The target is a STAS/SEC14 domain-containing protein from Spongiibacter, and the sequence used here may be just one domain of it. Its binding site is a largely helical surface bordered by loops, with both charged and nonpolar side chains.

Target sequence: MNYRPHGEHKLHCDDDIITAELLGTWNAEAAEHYGRDLRAHIRRLNGRPWARIIDLRSYELHTPEVIEMGKQFAAWAADNGCAFHCYIYSNALQRDTVKAMFEDISQARDEATTMEEAVEKCRRALARAAKASGDLQRR

The binder is an antibody Fv, numbered sequentially along its heavy and light chains.

Starting design: VH: QVQLQQSGAELVRPGASVTLSCKASGYSINLLSIHWVKQTPVHGLEWIGTILPAFNDTAYNQKFKGKAILTAGKSSSTAYMELRSLTSEDSAVYYCTGRRDHLNYWGQGTLVTVSA VL: DVVMTQTPLSLPVSLGDQASISCRSSQSLAGLVGYSNFHWYLQKPGQSPNLLIYKVSNRASGVPDRFSGSGSGTDFTLKISRVEAEDLGVYFCSQLVVEPLTFGGGTKLEIK

Backbone model:
């Protein structure tokens, strides 16, 4: 089935923080496009720890398959150096979407109401990680 | 309980292709990262590639690009690996292994023997 | 490619002994504490590999507490406090930090 993506994403990468704004109503094709774009950025980190911010404030609805894909992606991120997830949402439906995607994942995560709060939480998580790691710094 | 059931042993001729399967039961394959691993006495365990079935997205060890093709059937809960242009160096046991966070499952392995 | 070097290649023991297996990576696998994708597997005779220790030090479900993992950076260790007969087989380390994903060459734990 070759449906066009319904829903859009905007990625912004600030070194080791990757921010995704997810917009509209999503189908599987939109989730596939988002996953490819994000994986491309993460491969360039070559194993460095990173954090993600997911801004859901413009996110509306999704097909059931999108939740299943979201669950796989959350597990993949945890296995591929994601140290922290931070979600921004403005309503209960958006919050329930996050809850469903992380149902069986033991990964450090938090929520925020503003981008500034989300960035601060990610910076703290990454700073804690860098202090503990020591060897990840580029020489 | 989650199980990965692999297809049976294959005896094939040089130059042929073979497709191995790995069926997940007790868990949706769409929730697992599926890795394929080759085992020989000489080289030990070698990663061939990974498929994310929900995305049908793949990554390959450069050594196996062009040799292996990974696909998945979402509704059949089955991952597939095609091995192309077989030679005696392709004789091995091939495993599929599924991973989700701290959970990891291995198939029982499929012996492929390439013989004239 | 990250090379994973295991020592010893063979480790003969008597039942009840302590055992220690080393794995060294050719480059640092350091990440966040608890996020390093370094794992140990056990392959018992006639079986597929099974996960033993994940992310350096966490025992997989059903793995007895006589198994412990430790390490960071390039040096990792698996210890067995009291070897039992069911512990015999080949132990492999692995890294899932940098593609291509790589495995150590194995350490065979066997009875003297």
């Amino acid at each position: 089935m070759n449906y066009r993506p319904h829903g859009e994403h905007k990625l912004h990468c600030d070194d080791d923080i990757i921010t995704a704004e997810l917009l509209g109503t999503w189908n599987a094709e939109a989730a596939e496009h988002y996953g490819r774009d994000l994986r491309a950025h993460i491969r360039r980190l070559n194993g460095r720890p990173w954090a993600r911010i997911i801004d859901l404030r413009s996110y509306e609805l999704h097909t059931p398959e999108v939740i299943e894909m979201g669950k796989q992606f959350a597990a993949w991120a945890a296995d591929n150096g994601c140290a922290f997830h931070c979600y921004i949402y403005s309503n209960a439906l958006q919050r329930d979407t996050v809850k469903a995607m992380f149902e069986d994942i033991s990964q450090a995560r938090d929520e925020a109401t503003t981008m500034e709060e989300a960035v601060e939480k990610c910076r703290r998580a990454l700073a804690r990680a860098a202090k503990a790691s020591g060897d990840l710094q580029r020489r | 309980q989650v199980q990965l059931q692999q297809s049976g042993a294959e005896l094939v001729r040089p130059g042929a292709s073979v497709t191995l399967s790995c069926k997940a039961s007790g868990y949706s394959i769409n929730l697992l990262s599926i890795h394929w691993v080759k085992q020989t006495p000489v080289h030990g365990l070698e990663w061939i590639g990974t498929i994310l079935p929900a995305f049908n997205d793949t990554a390959y060890n450069q050594k196996f690009k062009g040799k292996a093709i990974l696909t998945a059937g979402k509704s059949s809960s089955t991952a597939y690996m095609e091995l192309r242009s077989l030679t005696s160096e392709d004789s091995a046991v091939y495993y599929c292994t599924g991973r989700r966070d701290h959970l990891n499952y291995w198939g029982q392995g499929t012996l492929v023997t390439v013989s004239a | 490619d990250v090379v994973m070097t295991q020592t010893p290649l063979s480790l003969p023991v008597s039942l009840g002994d302590q055992a220690s297996i080393s794995c060294r990576s050719s480059q640092s696998l350091a990440g966040l504490v608890g996020y390093s994708n370094f794992h140990w597997y056990l392959q018992k005779p006639g079986q597929s590999p099974n996960l033993l220790i994940y992310k350096v030090s966490n025992r997989a479900s059903g793995v007895p507490d006589r198994f412990s993992g430790s390490g960071s950076g390039t040096d990792f260790t698996l210890k067995i406090s009291r070897v039992e007969a069911e512990d015999l087989g080949v132990y492999f380390c692995s890294q899932l930090v940098v593609e291509p994903l790589t495995f150590g060459g194995g350490t065979k734990l066997e009875i003297k």

All structures and changes in binding described here are computational predictions, and none has been measured. The starting design serves as the running best until a variant improves on it.

## Variant 1: heavy 54 and 99

Heavy Ala54 in CDR-H2 packs against target Met69 and Gln72, while heavy Arg99 in CDR-H3 forms a salt bridge with target Asp79. Does the variant with heavy p.Ala54Ile and p.Arg99Tyr retain less affinity than the running best?

Yes, it is predicted to retain less. No reliable pose emerges. Isoleucine may crowd a spot that suits alanine, and tyrosine cannot form the salt bridge, but the two effects cannot be separated.

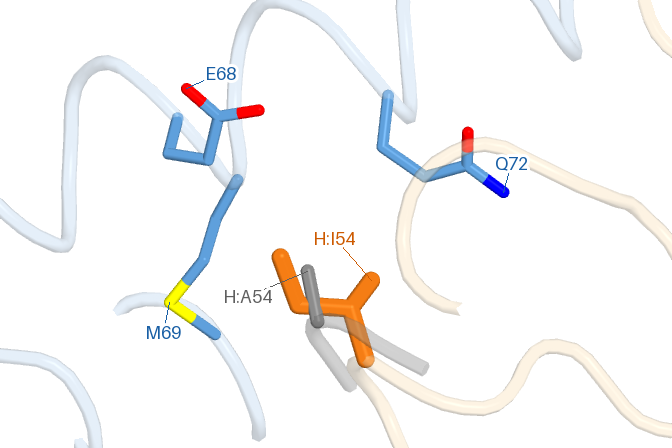
Heavy p.Ala54Ile near target Glu68, Met69 and Gln72, with the old side chain gray, the new one orange and target residues blue. These views use one predicted model apiece and draw its polar contacts as dashes; the text follows the consensus of the predictions, so the two can differ.

## Variant 2: heavy 52 and light 32

Heavy Leu52 in CDR-H2 rests on target Arg39 and Trp76, and light Leu32 in CDR-L1 on target Pro49 and Ala129. Should heavy p.Leu52Gln with light p.Leu32Tyr keep, gain or lose binding?

It is likely to lose a great deal, and its placement becomes uncertain. Polar glutamine may suit the tryptophan less well, or tyrosine may be too bulky.

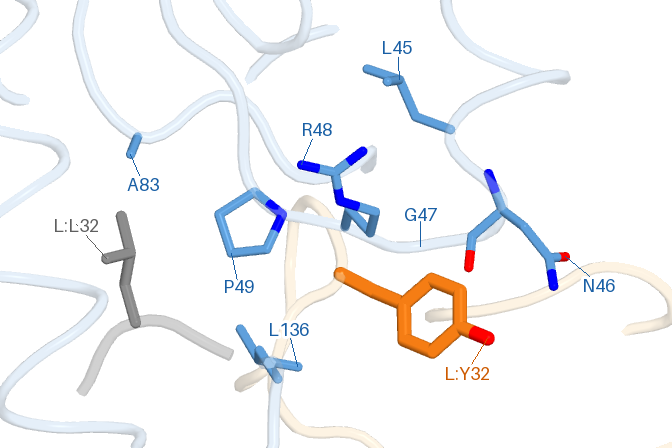
Light p.Leu32Tyr, laid onto the earlier pose, near target Gly47, Pro49, Ala83 and Leu136.

## Variant 3: heavy 55

Heavy Phe55 in CDR-H2 nestles among target Ala31, Glu32, Gly35, Met69, Gln72 and Phe73. Would heavy p.Phe55Gln be worth keeping?

No, predicted binding declines sharply, with no dependable pose. The ring probably fills a largely nonpolar hollow between helices, which a flexible amide would fill poorly.

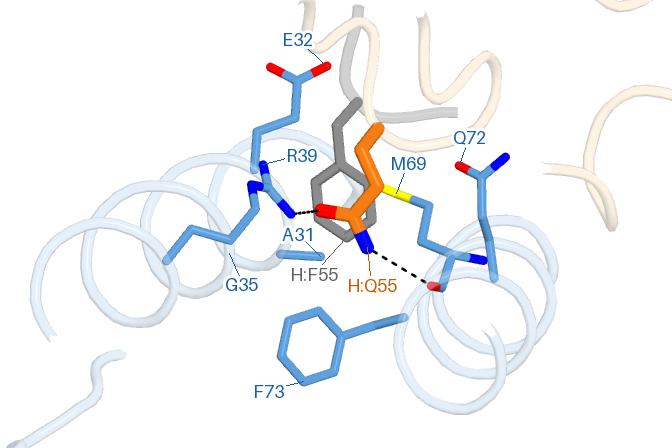
Heavy p.Phe55Gln among target Ala31, Glu32, Gly35, Met69, Gln72 and Phe73.

## Variant 4: heavy 27

Heavy Tyr27 in CDR-H1 only grazes target Asp104. How does heavy p.Tyr27His change affinity?

It probably leaves it about unchanged, and the mutation is not adopted. Histidine makes no lasting contact, which suggests a peripheral position. Elsewhere, light Tyr35 shifts its packing from target Ala83 to Leu136, and some heavy-chain packing lapses.

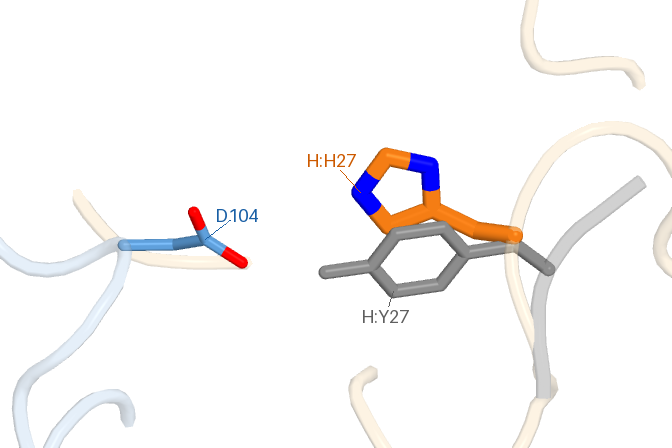
Heavy p.Tyr27His near target Asp104.

## Variant 5: heavy 100 and light 32

Heavy Arg100 in CDR-H3 hydrogen-bonds to the backbone of target Lys71, packs on target Ala75 and forms a salt bridge with target Asp104. Light Leu32 still touches target Pro49 and Ala129. Does heavy p.Arg100Ile with light p.Leu32Met retain less affinity?

Yes, far less is predicted, and the complex has no trustworthy arrangement. Isoleucine lacks arginine's reach and polar tip, although the methionine may also contribute.

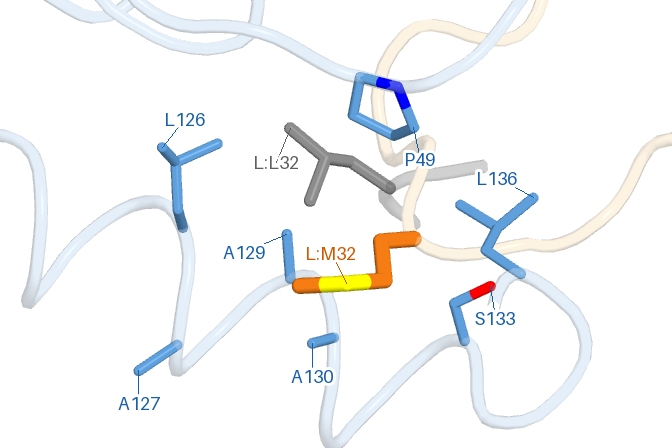
Light p.Leu32Met, laid onto the earlier pose, near target Pro49, Ala129, Ser133 and Leu136.

## Variant 6: heavy 55, heavy 100 and light 32

Heavy Phe55 sits between target helices, heavy Arg100 reaches target Asp104, and light Leu32 lies on target Pro49 and Ala129. Is heavy p.Phe55Trp with heavy p.Arg100Thr and light p.Leu32Thr expected to keep, gain or lose binding?

It is expected to lose heavily, with no reliable pose. Tryptophan may overfill its hollow while the threonines fall short of their partners, but no single mutation can be blamed.

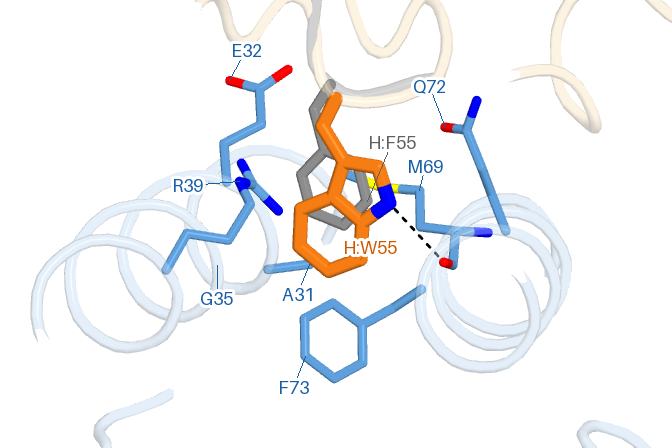
Heavy p.Phe55Trp among target Ala31, Gly35, Arg39, Met69, Gln72 and Phe73.

## Variant 7: heavy 100

Heavy Arg100 spans target Lys71, Ala75 and Asp104. Would heavy p.Arg100Leu alone be worth keeping?

No, modelled binding falls steeply and the pose is uncertain. A change here is therefore enough for a large loss. Leucine is shorter and its side chain cannot hydrogen-bond, so it probably fails to span this stretch.

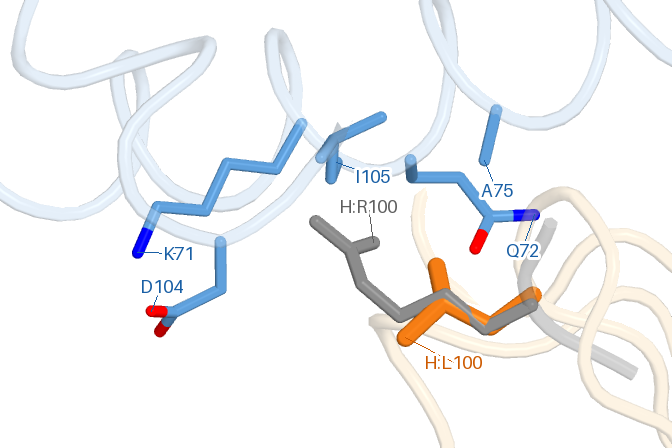
Heavy p.Arg100Leu near target Lys71, Gln72, Ala75, Asp104 and Ile105.

## Variant 8: heavy 28

Heavy Ser28 in CDR-H1 hydrogen-bonds to target Glu68. What does heavy p.Ser28Asn do to affinity?

It probably makes little difference, so serine stays. Asparagine keeps the hydrogen bond, suggesting that either small donor serves, though light-chain packing on target Pro49 and Ala83 lapses.

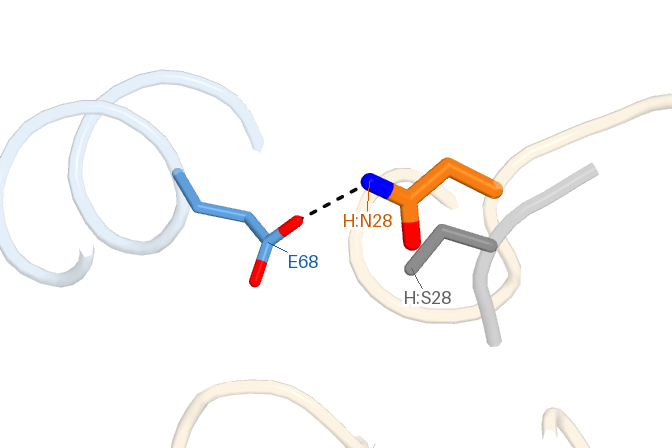
Heavy p.Ser28Asn beside target Glu68.

## Variant 9: heavy 99 and 100

Heavy Arg99 pairs with target Asp79, and heavy Arg100 with target Asp104 while also touching Lys71 and Ala75. Does the variant with heavy p.Arg99Ile and p.Arg100Tyr retain less affinity?

No, it is predicted to hold more and becomes the running best. Heavy Ile99 only brushes target Asp79, heavy Tyr100 packs on target Ala75 and Ile105, and light Leu32 gains target Ser133. The salt bridges are thus dispensable in this combination. A long, flat ring may cover the surface well, although the credit belongs to the pair.

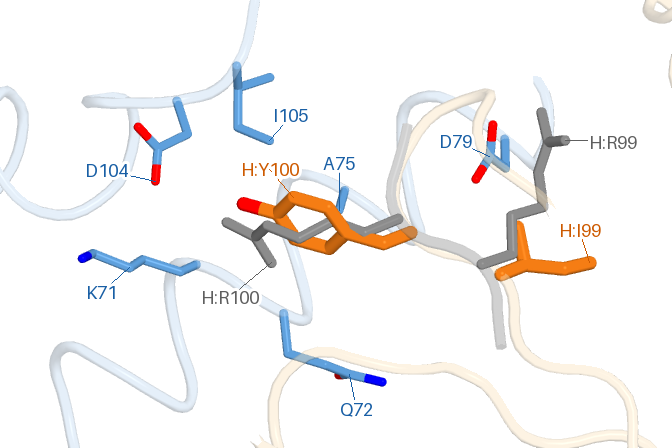
Heavy p.Arg100Tyr and p.Arg99Ile near target Lys71, Ala75, Asp79, Asp104 and Ile105.

## Variant 10: heavy 32

In the running best, heavy Leu32 in CDR-H1 makes only slight contact with target Gln72. Should heavy p.Leu32Met keep, gain or lose binding?

It is likely to lose binding. The methionine's backbone hydrogen-bonds to target Gln72, and heavy Asp57 gains a salt bridge with target Arg43. However, heavy Ser28 and Asn30 both let go of target Glu68, so the loop may have shifted at a net cost.

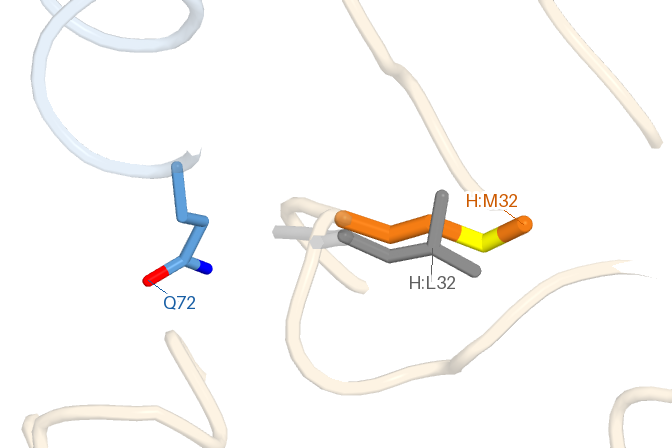
Heavy p.Leu32Met beside target Gln72.

## Variant 11: heavy 101

Heavy Asp101 in CDR-H3 makes a backbone hydrogen bond to target Asp79, with the two negative charges close together. Would heavy p.Asp101Tyr be worth keeping?

Yes, predicted binding improves, and the mutation joins the running best. Tyrosine keeps that bond, packs on target Ala78 and Ile105, and hydrogen-bonds to the backbone of target Ser106. Heavy Tyr100 also settles on target Asp104. Replacing charge repulsion with packing plausibly explains the gain.

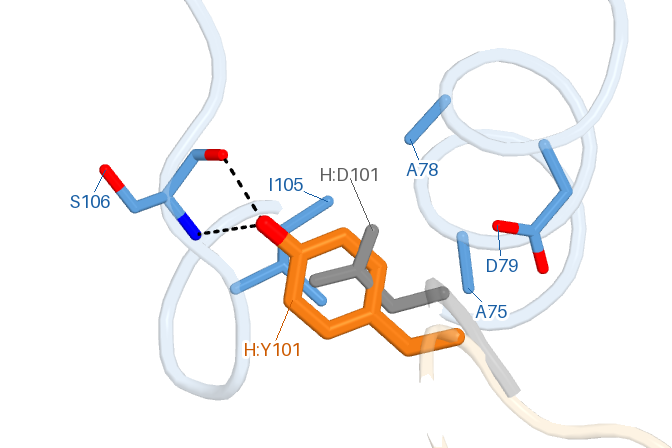
Heavy p.Asp101Tyr near target Ala75, Ala78, Asp79, Ile105 and Ser106.

## Variant 12: heavy 101

Heavy Tyr101 now touches target Ala78, Asp79, Ile105 and Ser106. How does heavy p.Tyr101Lys change affinity?

It probably lowers it. Lysine keeps the backbone bond to target Asp79 and bonds to the backbone of target Asp104, but forms no salt bridge. The ring's packing disappears, as do CDR-H1 contacts with target Glu68 and Gln72. Packing appears to matter more here than opposite charge.

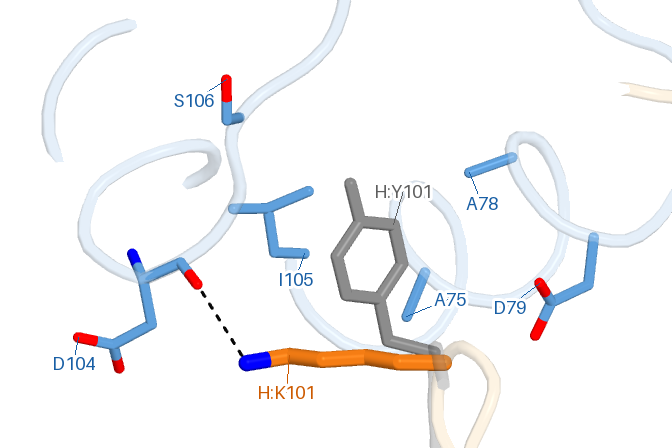
Heavy p.Tyr101Lys near target Ala78, Asp79, Asp104, Ile105 and Ser106.

## Variant 13: light 100

Light Pro100 in CDR-L3 has no lasting contact with the target. Does light p.Pro100Arg retain less affinity?

No, it is predicted to hold more and is carried forward. Arginine makes no steady contact either. Light Glu99 gains packing on target Trp76 and light Asn37 on target Asp79, while hydrogen bonds from heavy Tyr101 to target Asp79 and light Lys55 to target Ala78 lapse. Removing proline may let the loop resettle, but the contacts give no clear explanation.

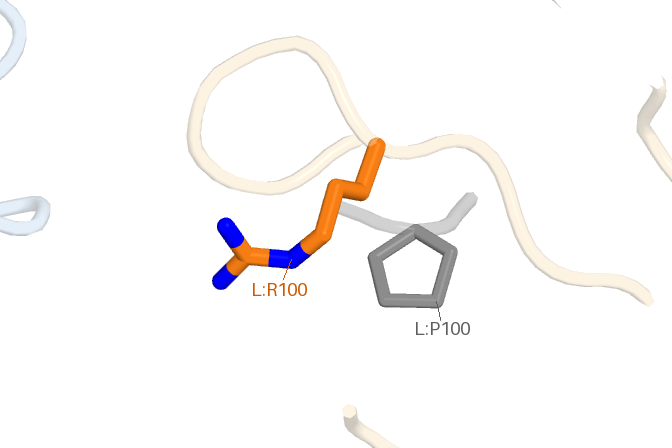
Light p.Pro100Arg, with the old binder laid onto the new pose and no target residue close enough to draw.

## Variant 14: heavy 100

Heavy Tyr100 now packs on target Ala75 and Asp104 and hydrogen-bonds to the latter. Is heavy p.Tyr100Asn expected to keep, gain or lose binding?

A large loss is expected. Asparagine merely skims target Asp79, and CDR-H1 loses contacts with target Glu68 and Gln72. A polar group seems of little use without the length to place it.

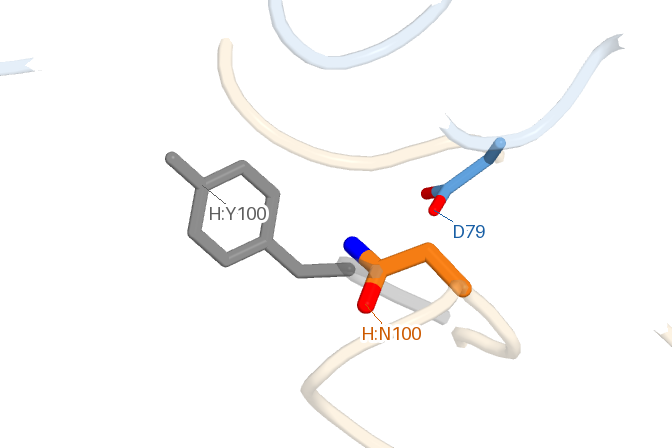
Heavy p.Tyr100Asn near target Asp79, with the old binder laid onto the new pose.

## Variant 15: heavy 100

Heavy Tyr100 still lies across target Ala75 and Asp104. Would heavy p.Tyr100Asp be worth keeping?

No, computed binding drops sharply. Aspartate sits near the like charge of target Asp79, and heavy Ser28 and Asn30 lose their hold on target Glu68. Repulsion may contribute, but neutral asparagine also fares badly, which points to the missing reach and packing.

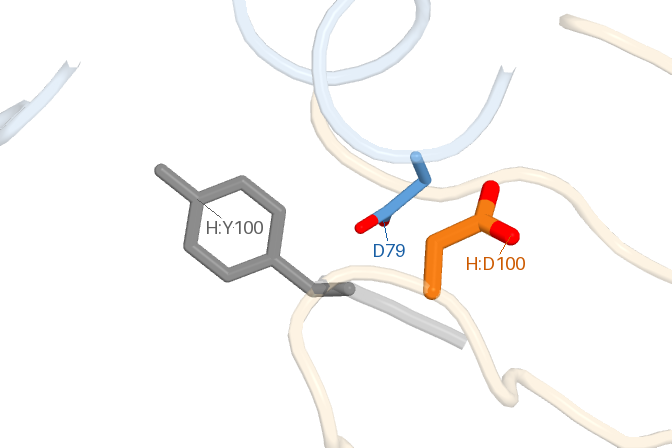
Heavy p.Tyr100Asp near target Asp79, with the old binder laid onto the new pose.

## Variant 16: light 30

Light Ala30 in CDR-L1 lightly touches target Ser133 and Asp135. How does light p.Ala30Ser affect affinity?

It probably leaves it much the same, and alanine stays. Serine only grazes target Ser133, so its hydroxyl apparently finds no useful partner.

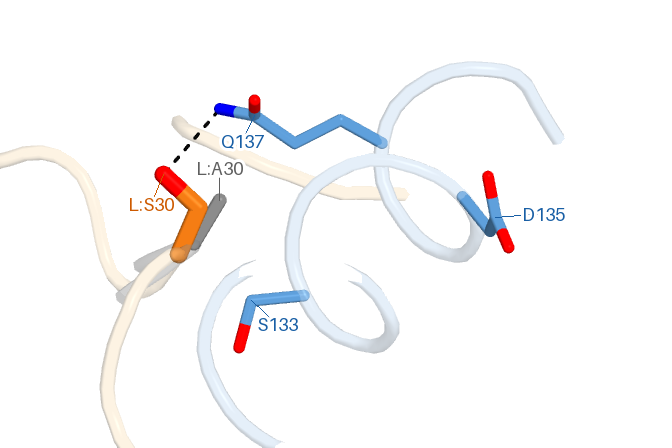
Light p.Ala30Ser near target Ser133, Asp135 and Gln137.

## Variant 17: light 31, 32 and 97

In CDR-L1, light Gly31 brushes target Gly47, Pro49, Ser133 and Asp135, and light Leu32 now packs on target Gly47. Light Val97 in CDR-L3 has no steady contact. Does the variant with light p.Gly31Arg, p.Leu32Pro and p.Val97Leu retain less affinity?

No, it is predicted to hold more, and all three are kept. Light Arg31 packs on target Asp79 and hydrogen-bonds to its backbone. Light Pro32 lies on target Ala129, Ala132 and Ser133, while light Leu97 makes no lasting contact. Heavy Asn30 gains target Glu65 and heavy Ala54 regains target Met69, though heavy Tyr101 loses target Ala78 and Ser106. A reshaped CDR-L1 may fit better, but no mutation is tested alone.

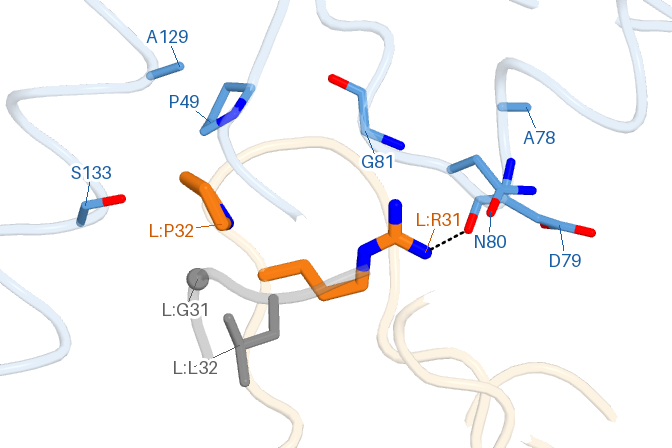
Light p.Leu32Pro and p.Gly31Arg near target Asp79, Gly81, Ala129 and Ser133, with the old binder laid onto the new pose.

## The resulting design

Variant 17 is the best overall, with a confidently modelled interface and far better predicted binding than the start. It carries heavy p.Arg99Ile, p.Arg100Tyr and p.Asp101Tyr, plus light p.Gly31Arg, p.Leu32Pro, p.Val97Leu and p.Pro100Arg.

Final design: VH: QVQLQQSGAELVRPGASVTLSCKASGYSINLLSIHWVKQTPVHGLEWIGTILPAFNDTAYNQKFKGKAILTAGKSSSTAYMELRSLTSEDSAVYYCTGIYYHLNYWGQGTLVTVSA VL: DVVMTQTPLSLPVSLGDQASISCRSSQSLARPVGYSNFHWYLQKPGQSPNLLIYKVSNRASGVPDRFSGSGSGTDFTLKISRVEAEDLGVYFCSQLLVERLTFGGGTKLEIK

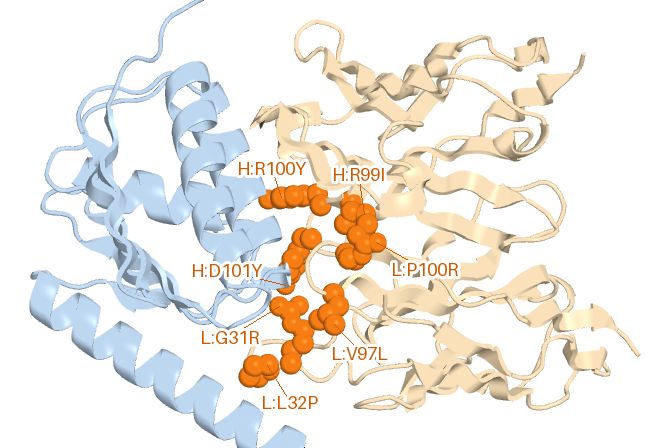
The whole final complex, with the target pale blue, the binder pale orange and the side chains that differ from the start as orange spheres.

## What this target wants

The predictions favor aromatic rings at three heavy-chain positions: Phe55 between the helices bearing target Gly35 and Met69, Tyr100 across target Lys71, Ala75 and Asp104, and Tyr101 against target Ile105. Heavy Leu52 and Ala54 add nonpolar packing, though neither is tested alone.

Polar contacts surround this core. Small donors at heavy 28 and 30 hold target Glu68, and several weaker variants lose that grip. Light Arg31, Asn37 and Lys55 gather around target Asp79, while heavy Asp57 and light Glu99 pair with target Arg43. The predictions also favor arginine over proline at light 100, and light Pro32 together with its accompanying mutations.

They disfavor glutamine at heavy 55, methionine at heavy 32, short or aliphatic side chains at heavy 100, and aspartate or lysine at heavy 101. Near this target's acidic residues, a ring that packs well can be predicted to serve better than a positive charge.